# Fitting a helical minibinder to an ArsR family regulator

A lone tryptophan, on a loop between two helices, was the landmark of the binding site on this ArsR family transcriptional regulator. Beside it ran a leucine-rich surface bordered by arginines, which was faced by a 65-residue minibinder with two helices. All structures and outcomes described here were computed, and none was measured.

Target sequence: MGTEAVADLDLALRALADGNRRSILRSIRSDPQPVGAIAEQLGLSQQTTSHHLGVLRKAGLVTGTREGTRHLFAVDTDGLAAVRSYLDGFWPGKLADLKTAIESNEARDHG

Starting binder: MSLRELRRRKRAIRREYRRNISGESEERQRLIMAALMFELGLDRDELKERMRRRGEPVEEDEEDQ

Here is the predicted structure of the unmutated complex.
């Protein structure tokens, strides 16, 4: 149990260290999407995108579902929550406040 | 906020918050910092997307690491 959680977290942190994988998570945050749509949105080949999705899935950050003949990829909210919880351990209670402050400054700039 | 201001905020956060993770290996610290920036919406790809949304030219940012 604990060993698997540590291994999953290490994979998750490494997965998040790549800009393309972060962009993939952002692109599917609202809606599940097939690999072809993700690849088109990011300007990547389907082969490269499929590889990144594999890394993200192994890391517990993405889950796959089947809808008819399509294989859709969605954010794994449990995996992202685990990352957030781990980060919060270093800065207890501070990340939500900091995020709010950053977003409030952006809102003021937009007027 | 401007890209320059966002970069300044990112650098300040990185400097201040790195102290809490100094007990981790240097590789681990880099991973934790990258995850923090993603969570805060301050990672390189998100900053570029914000500039695109505003209709401003996207400048190359090669010192995001």
């Amino acid at each position: 149990m604990g060993t698997e959680a540590v291994a999953d977290l290490d994979l998750a942190l490494r997965a998040l260290a790549d800009g393309n994988r972060r962009s993939i998570l952002r692109s599917i945050r609202s809606d599940p999407q097939p690999v072809g749509a993700i690849a088109e949105q990011l300007g990547l080949s389907q082969q490269t995108t499929s590889h990144h999705l594999g890394v993200l899935r192994k890391a517990g950050l993405v889950t796959g579902t089947r809808e008819g003949t399509r294989h859709l990829f969605a954010v794994d909210t449990d995996g992202l929550a685990a990352v957030r919880s781990y980060l919060d351990g270093f800065w207890p209670g501070k990340l939500a406040d900091l995020k709010t402050a950053i977003e409030s400054n952006e809102a003021r700039d937009h007027g | 906020m401007s890209l320059r201001e966002l970069r300044r905020r990112k650098r300040a956060i990185r400097r201040e918050y790195r102290r809490n993770i100094s007990g981790e290996s240097e590789e681990r610290q880099r991973l934790i910092m990258a995850a923090l920036m993603f969570e805060l919406g301050l990672d390189r790809d998100e900053l570029k997307e914000r500039m695109r949304r505003r209709g401003e030219p996207v400048e190359e940012d090669e010192e995001d690491q």

In the starting model, the binder's first helix covered that tryptophan, Trp91, and its neighbour Phe90. The second helix laid nonpolar side chains along the target and paired acidic ones with its arginines. Each mutant was made from the best design so far and compared with it.

## The second helix and the arginine border

The double swap p.Glu27Thr/p.Phe38Ile made predicted binding far weaker. Binder Glu27 had formed a salt bridge with target Arg14, while Phe38 had rested against target Leu16, Arg22 and Leu25. The mutant could not be placed reliably on the target and was dropped. Losing the charge, the aromatic ring or both may have been responsible.

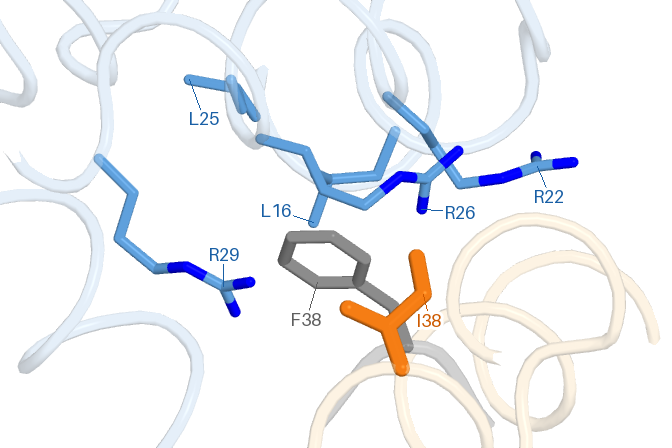
The p.Phe38Ile swap near target Leu16, Arg22 and Leu25, with the old side chain gray, the new one orange and target residues blue. Each close-up shows one of several predicted models, with close polar atoms joined by dashes; a bond that most other predictions lack is treated as absent in the text.

With p.Leu42Gln, predicted affinity was essentially unchanged. The leucine had contacted target Ile102, whereas the polar glutamine only grazed target Arg26 and Arg29 in a shifted pose. Contacts elsewhere were both gained and lost, and Leu42 stayed.

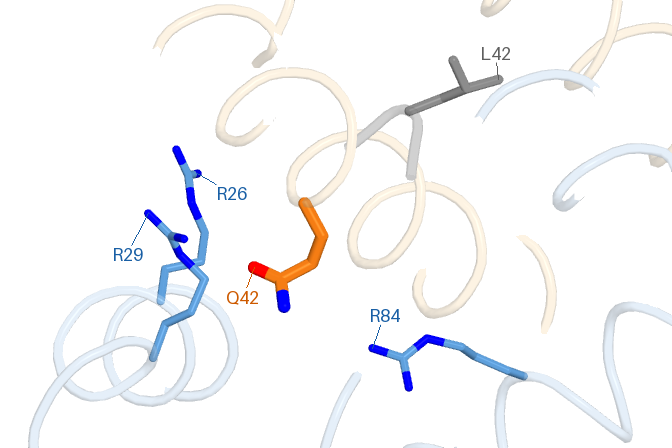
The p.Leu42Gln swap near target Arg26, Arg29 and Arg84, with the old binder laid onto the new pose.

## In and around the nonpolar face

The first-helix mutant p.Leu6Phe was a poorer predicted binder and was set aside. Neither side chain held a steady contact with the target, so the contacts did not explain the loss.

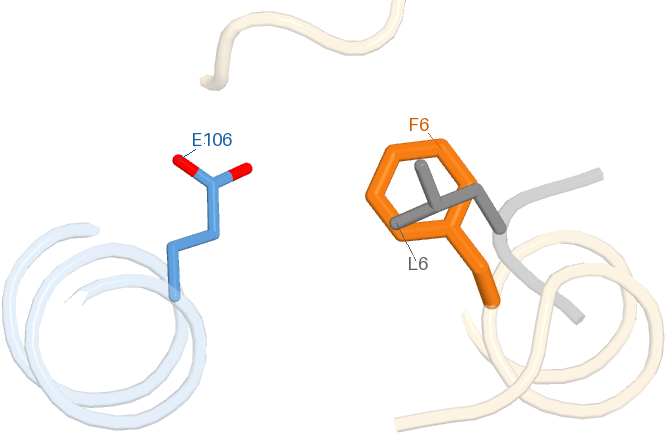
The p.Leu6Phe swap, shown with target Glu106.

In the second helix, p.Met33Tyr was predicted to diminish binding. Neither residue engaged the target consistently, but binder Tyr17 lost its backbone hydrogen bond to target Trp91, and binder Ile32 lost its packing against the same tryptophan. The bulky ring may have disturbed its neighbours, and methionine was retained.

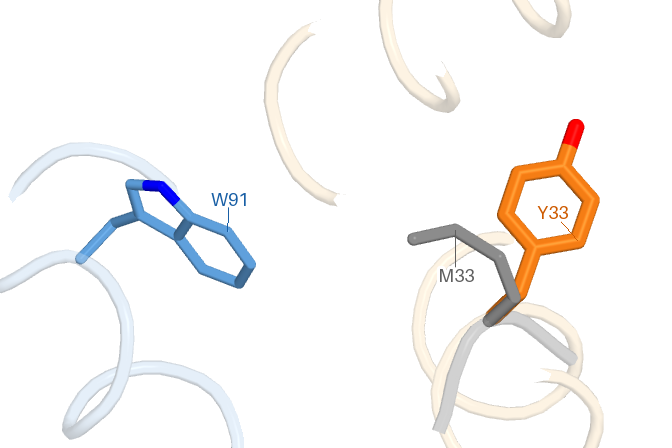
The p.Met33Tyr swap, shown with target Trp91.

Predicted affinity was lower for p.Ala35Met. Alanine had touched target Leu87, and methionine reached target Leu13, Leu16 and Val83 as well, but binder Phe38 lost its contact with Leu16. The longer side chain probably crowded a closely fitted spot, so it was not kept.

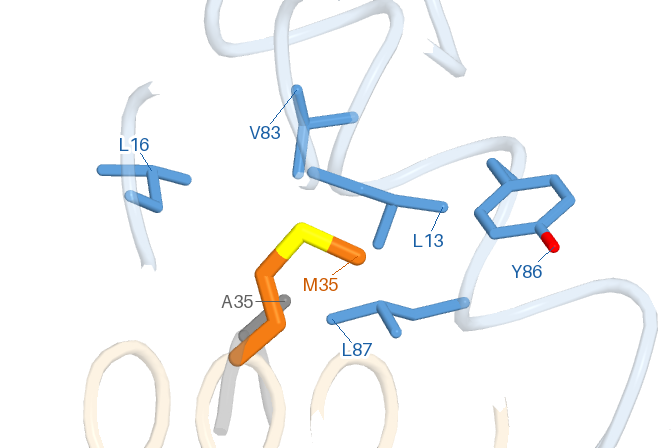
The p.Ala35Met swap among target Leu13, Leu16, Val83 and Leu87.

## The charged rim

Reversing a charge with p.Arg9Glu left predicted binding about the same. This first-helix arginine had merely brushed target Ile102 and Asn105, and glutamate made similarly faint contact with target Leu98. Little seemed to depend on the charge, and Arg9 remained.

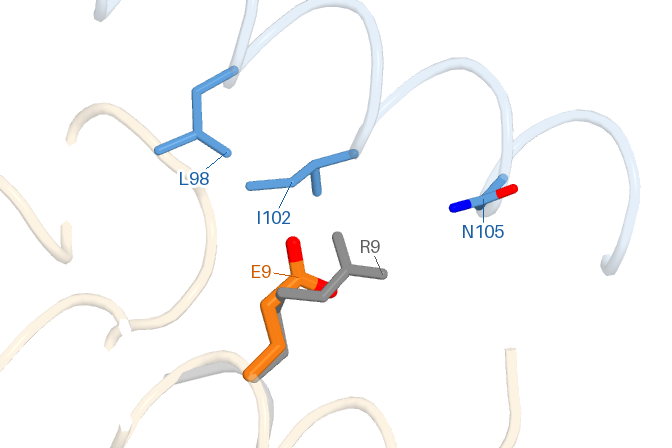
The p.Arg9Glu swap near target Leu98, Ile102 and Asn105.

The mutant p.Arg28His was neither a better nor a poorer predicted binder. Early in the second helix, arginine had made a salt bridge to target Asp10, a hydrogen bond to Tyr86 and a packing contact with Leu13. Histidine scarcely reached Asp10, suggesting that those interactions contributed less than their appearance implied. The swap was not adopted.

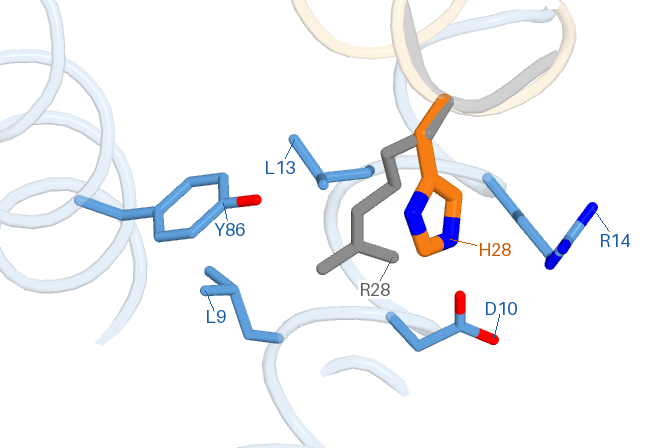
The p.Arg28His swap near target Asp10, Leu13 and Tyr86.

For p.Ile21Arg/p.Asp45Gln, predicted affinity was far lower. Binder Ile21 had lain against target Phe90 and Trp91, and binder Asp45 had paired with target Arg22. No dependable pose emerged, and both swaps were discarded. A charge in the aromatic patch and a lost salt bridge were both plausible causes, but their effects could not be separated.

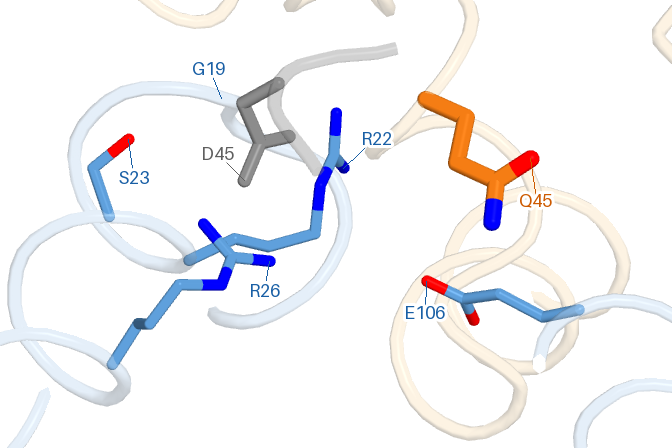
The p.Asp45Gln swap near target Arg22 and Arg26, with the mutant laid onto the earlier design's pose.

Near the far end of the second helix, p.Arg54Asn had no clear effect on predicted binding. Arginine had only skimmed target Glu106, and asparagine found no lasting partner. The starting sequence remained the best design so far.

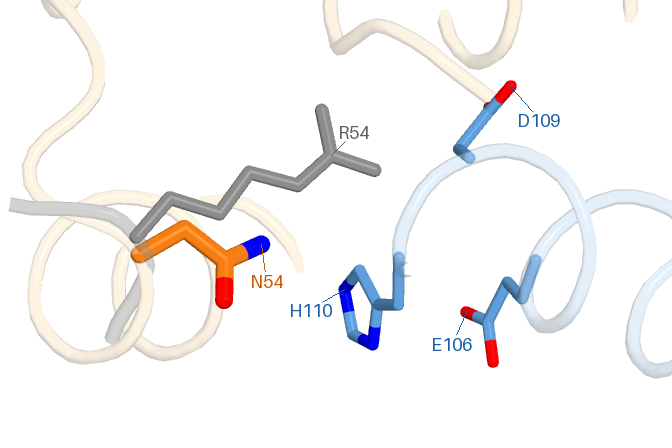
The p.Arg54Asn swap, shown with target Glu106, Asp109 and His110.

## The middle of the second helix

The swap p.Ala35Lys was predicted to diminish binding greatly and was rejected. Alanine had fitted against target Leu87, but with lysine the complex had no reliable arrangement. A long, charged side chain was probably hard to bury in this confined, nonpolar space.

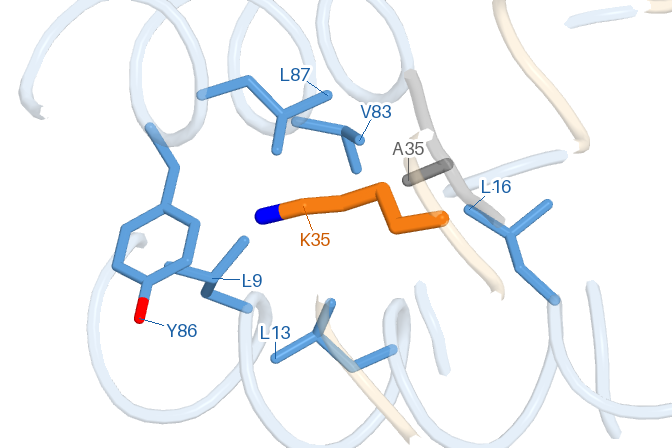
The p.Ala35Lys swap among target Leu13, Leu16, Val83 and Leu87.

Predicted affinity held level with p.Leu36Phe/p.Arg54Lys. Phenylalanine kept the leucine's contacts with target Trp91 and Leu95 and added Leu98, while lysine gave up the arginine's marginal contact with target Glu106. The extra packing brought no evident net benefit, and neither swap was carried forward.

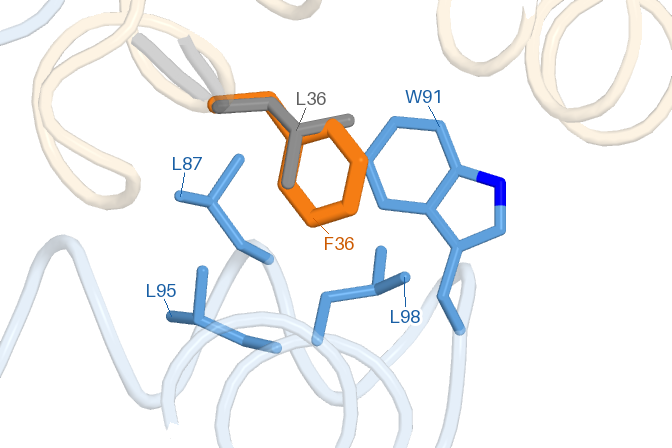
The p.Leu36Phe swap near target Trp91, Leu95 and Leu98.

The mutant p.Gly41Asn was a better predicted binder and became the best design so far. Glycine had lacked a stable target contact, whereas asparagine leaned against target Arg26. The pose also shifted: binder Met1, Leu6 and Arg9 met target Leu98, binder Ile13 left it, and binder Tyr17 lost its backbone hydrogen bond to Trp91. The gain may have come from the new contact, the repositioning or the replacement of a flexible glycine within a helix.

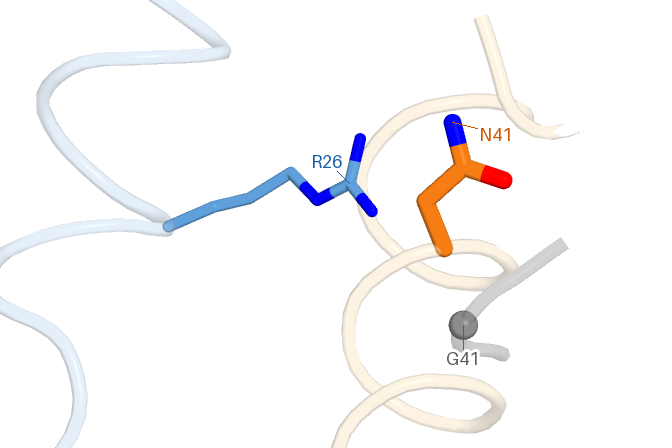
The p.Gly41Asn swap beside target Arg26.

On this background, p.Ala35Val made predicted binding much weaker. Valine added target Leu13 and Leu16 to the existing Leu87 contact, but binder Asn41 came away from target Arg26. Like methionine and lysine, valine was probably too large here, and its branching near the backbone also tends to suit helices poorly. Alanine stayed.

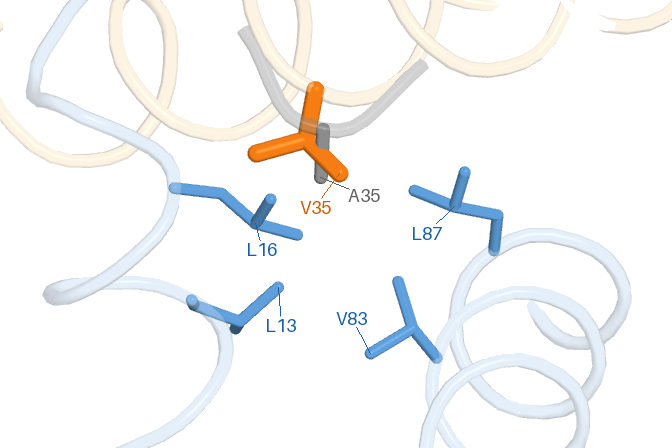
The p.Ala35Val swap among target Leu13, Leu16, Val83 and Leu87.

## The tryptophan loop

The first-helix swap p.Asn20Arg was predicted to boost binding and was kept alongside Asn41. Both side chains hydrogen-bonded to the backbone of target Phe90, but asparagine had packed against Phe90, whereas arginine lay against Trp91. Arginine's long chain and flat, positively charged tip often pair well with an aromatic ring, which may explain the gain.

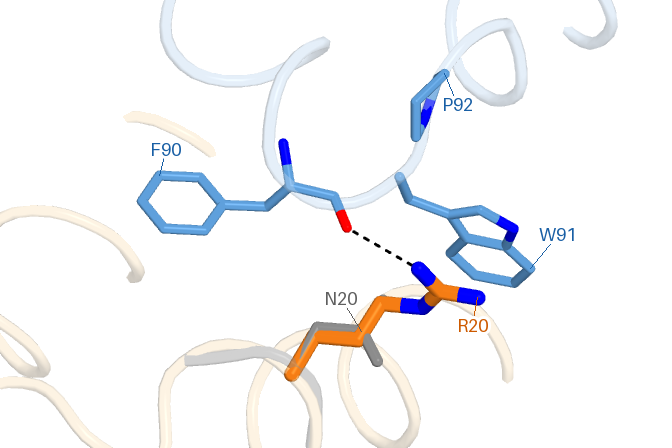
The p.Asn20Arg swap beside target Phe90, Trp91 and Pro92.

## The binder's tail and the adjoining helix

Predicted binding hardly moved with p.Asp64Leu. Neither residue at this position in the binder's tail made persistent contact with the target, and the aspartate was left in place.

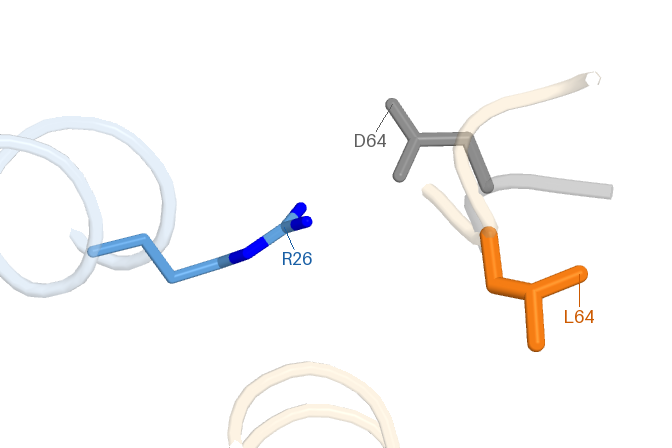
The p.Asp64Leu swap, shown with target Arg26.

The mutant p.Asp45Glu had much the same predicted affinity as the best design so far. Aspartate, by now, formed a salt bridge with target Arg26, while the longer glutamate only just reached Arg29. Salt bridges from binder Asp43 and Glu46 also disappeared, suggesting that these ion pairs added little overall. Asp45 was retained.

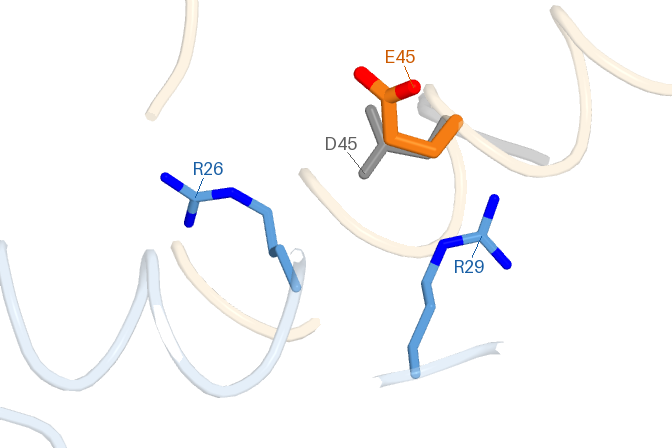
The p.Asp45Glu swap near target Arg26 and Arg29.

With p.Asp43Tyr/p.Arg44Lys, predicted binding was stronger, and both swaps were kept. Binder Asp43 had paired with target Arg84 and touched Ile102. Tyrosine gave up that salt bridge, spread across target Leu95, Leu98, Lys99 and Ile102, and hydrogen-bonded to the Leu95 backbone. Binder Lys44, like the arginine before it, sat near the positive charge of target Arg26. The tyrosine's contacts offered a plausible explanation, but neither swap was tested alone.

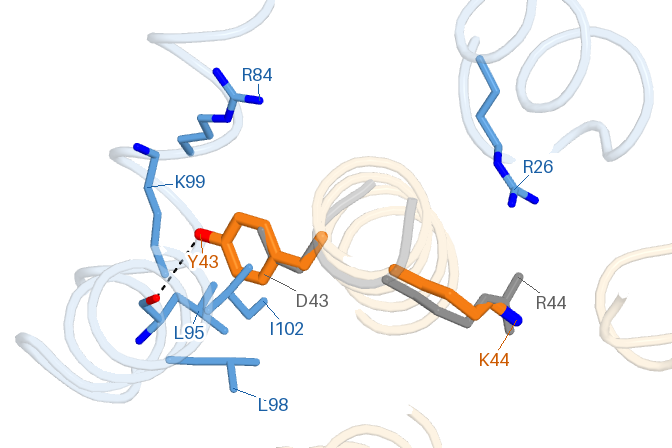
The p.Asp43Tyr/p.Arg44Lys swaps with target Arg26, Arg84, Leu95, Leu98, Lys99 and Ile102.

## The whole interface

The best design overall carried p.Asn20Arg/p.Gly41Asn/p.Asp43Tyr/p.Arg44Lys. It was a far better predicted binder than the starting design, and its interface was modelled with confidence.

Final binder: MSLRELRRRKRAIRREYRRRISGESEERQRLIMAALMFELNLYKDELKERMRRRGEPVEEDEEDQ

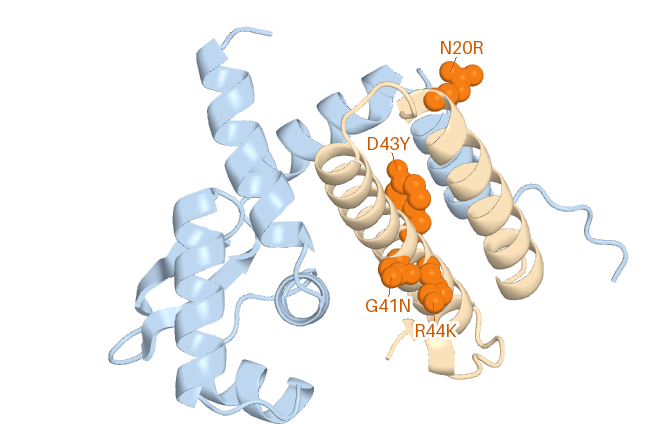
The final complex, with the target pale blue, the binder pale orange and side chains that differ from the start as orange spheres.

The predictions favored a nonpolar core on the second helix, with binder Leu31, Ile32, Ala35, Leu36 and Phe38 covering a target surface that included Leu13, Leu16, Leu87 and Leu95. Position 35 did best as alanine, since every larger residue tried lowered predicted affinity. At the target's Phe90 and Trp91, the favored design offered binder Tyr17, Ile21 and an arginine at position 20. Farther along, it placed asparagine at 41 against target Arg26 and tyrosine at 43, introduced together with Lys44, against the target helix from Leu95 to Ile102.

Acidic binder residues at 27, 39 and 45 complemented the target's arginines, although some salt bridges appeared dispensable. The predictions argued against bulk or charge at 35, phenylalanine at 6, tyrosine at 33, and paired swaps that replaced Phe38 or Ile21 while removing an acidic partner. They favored side chains that fitted the available space over those that simply touched more of the target.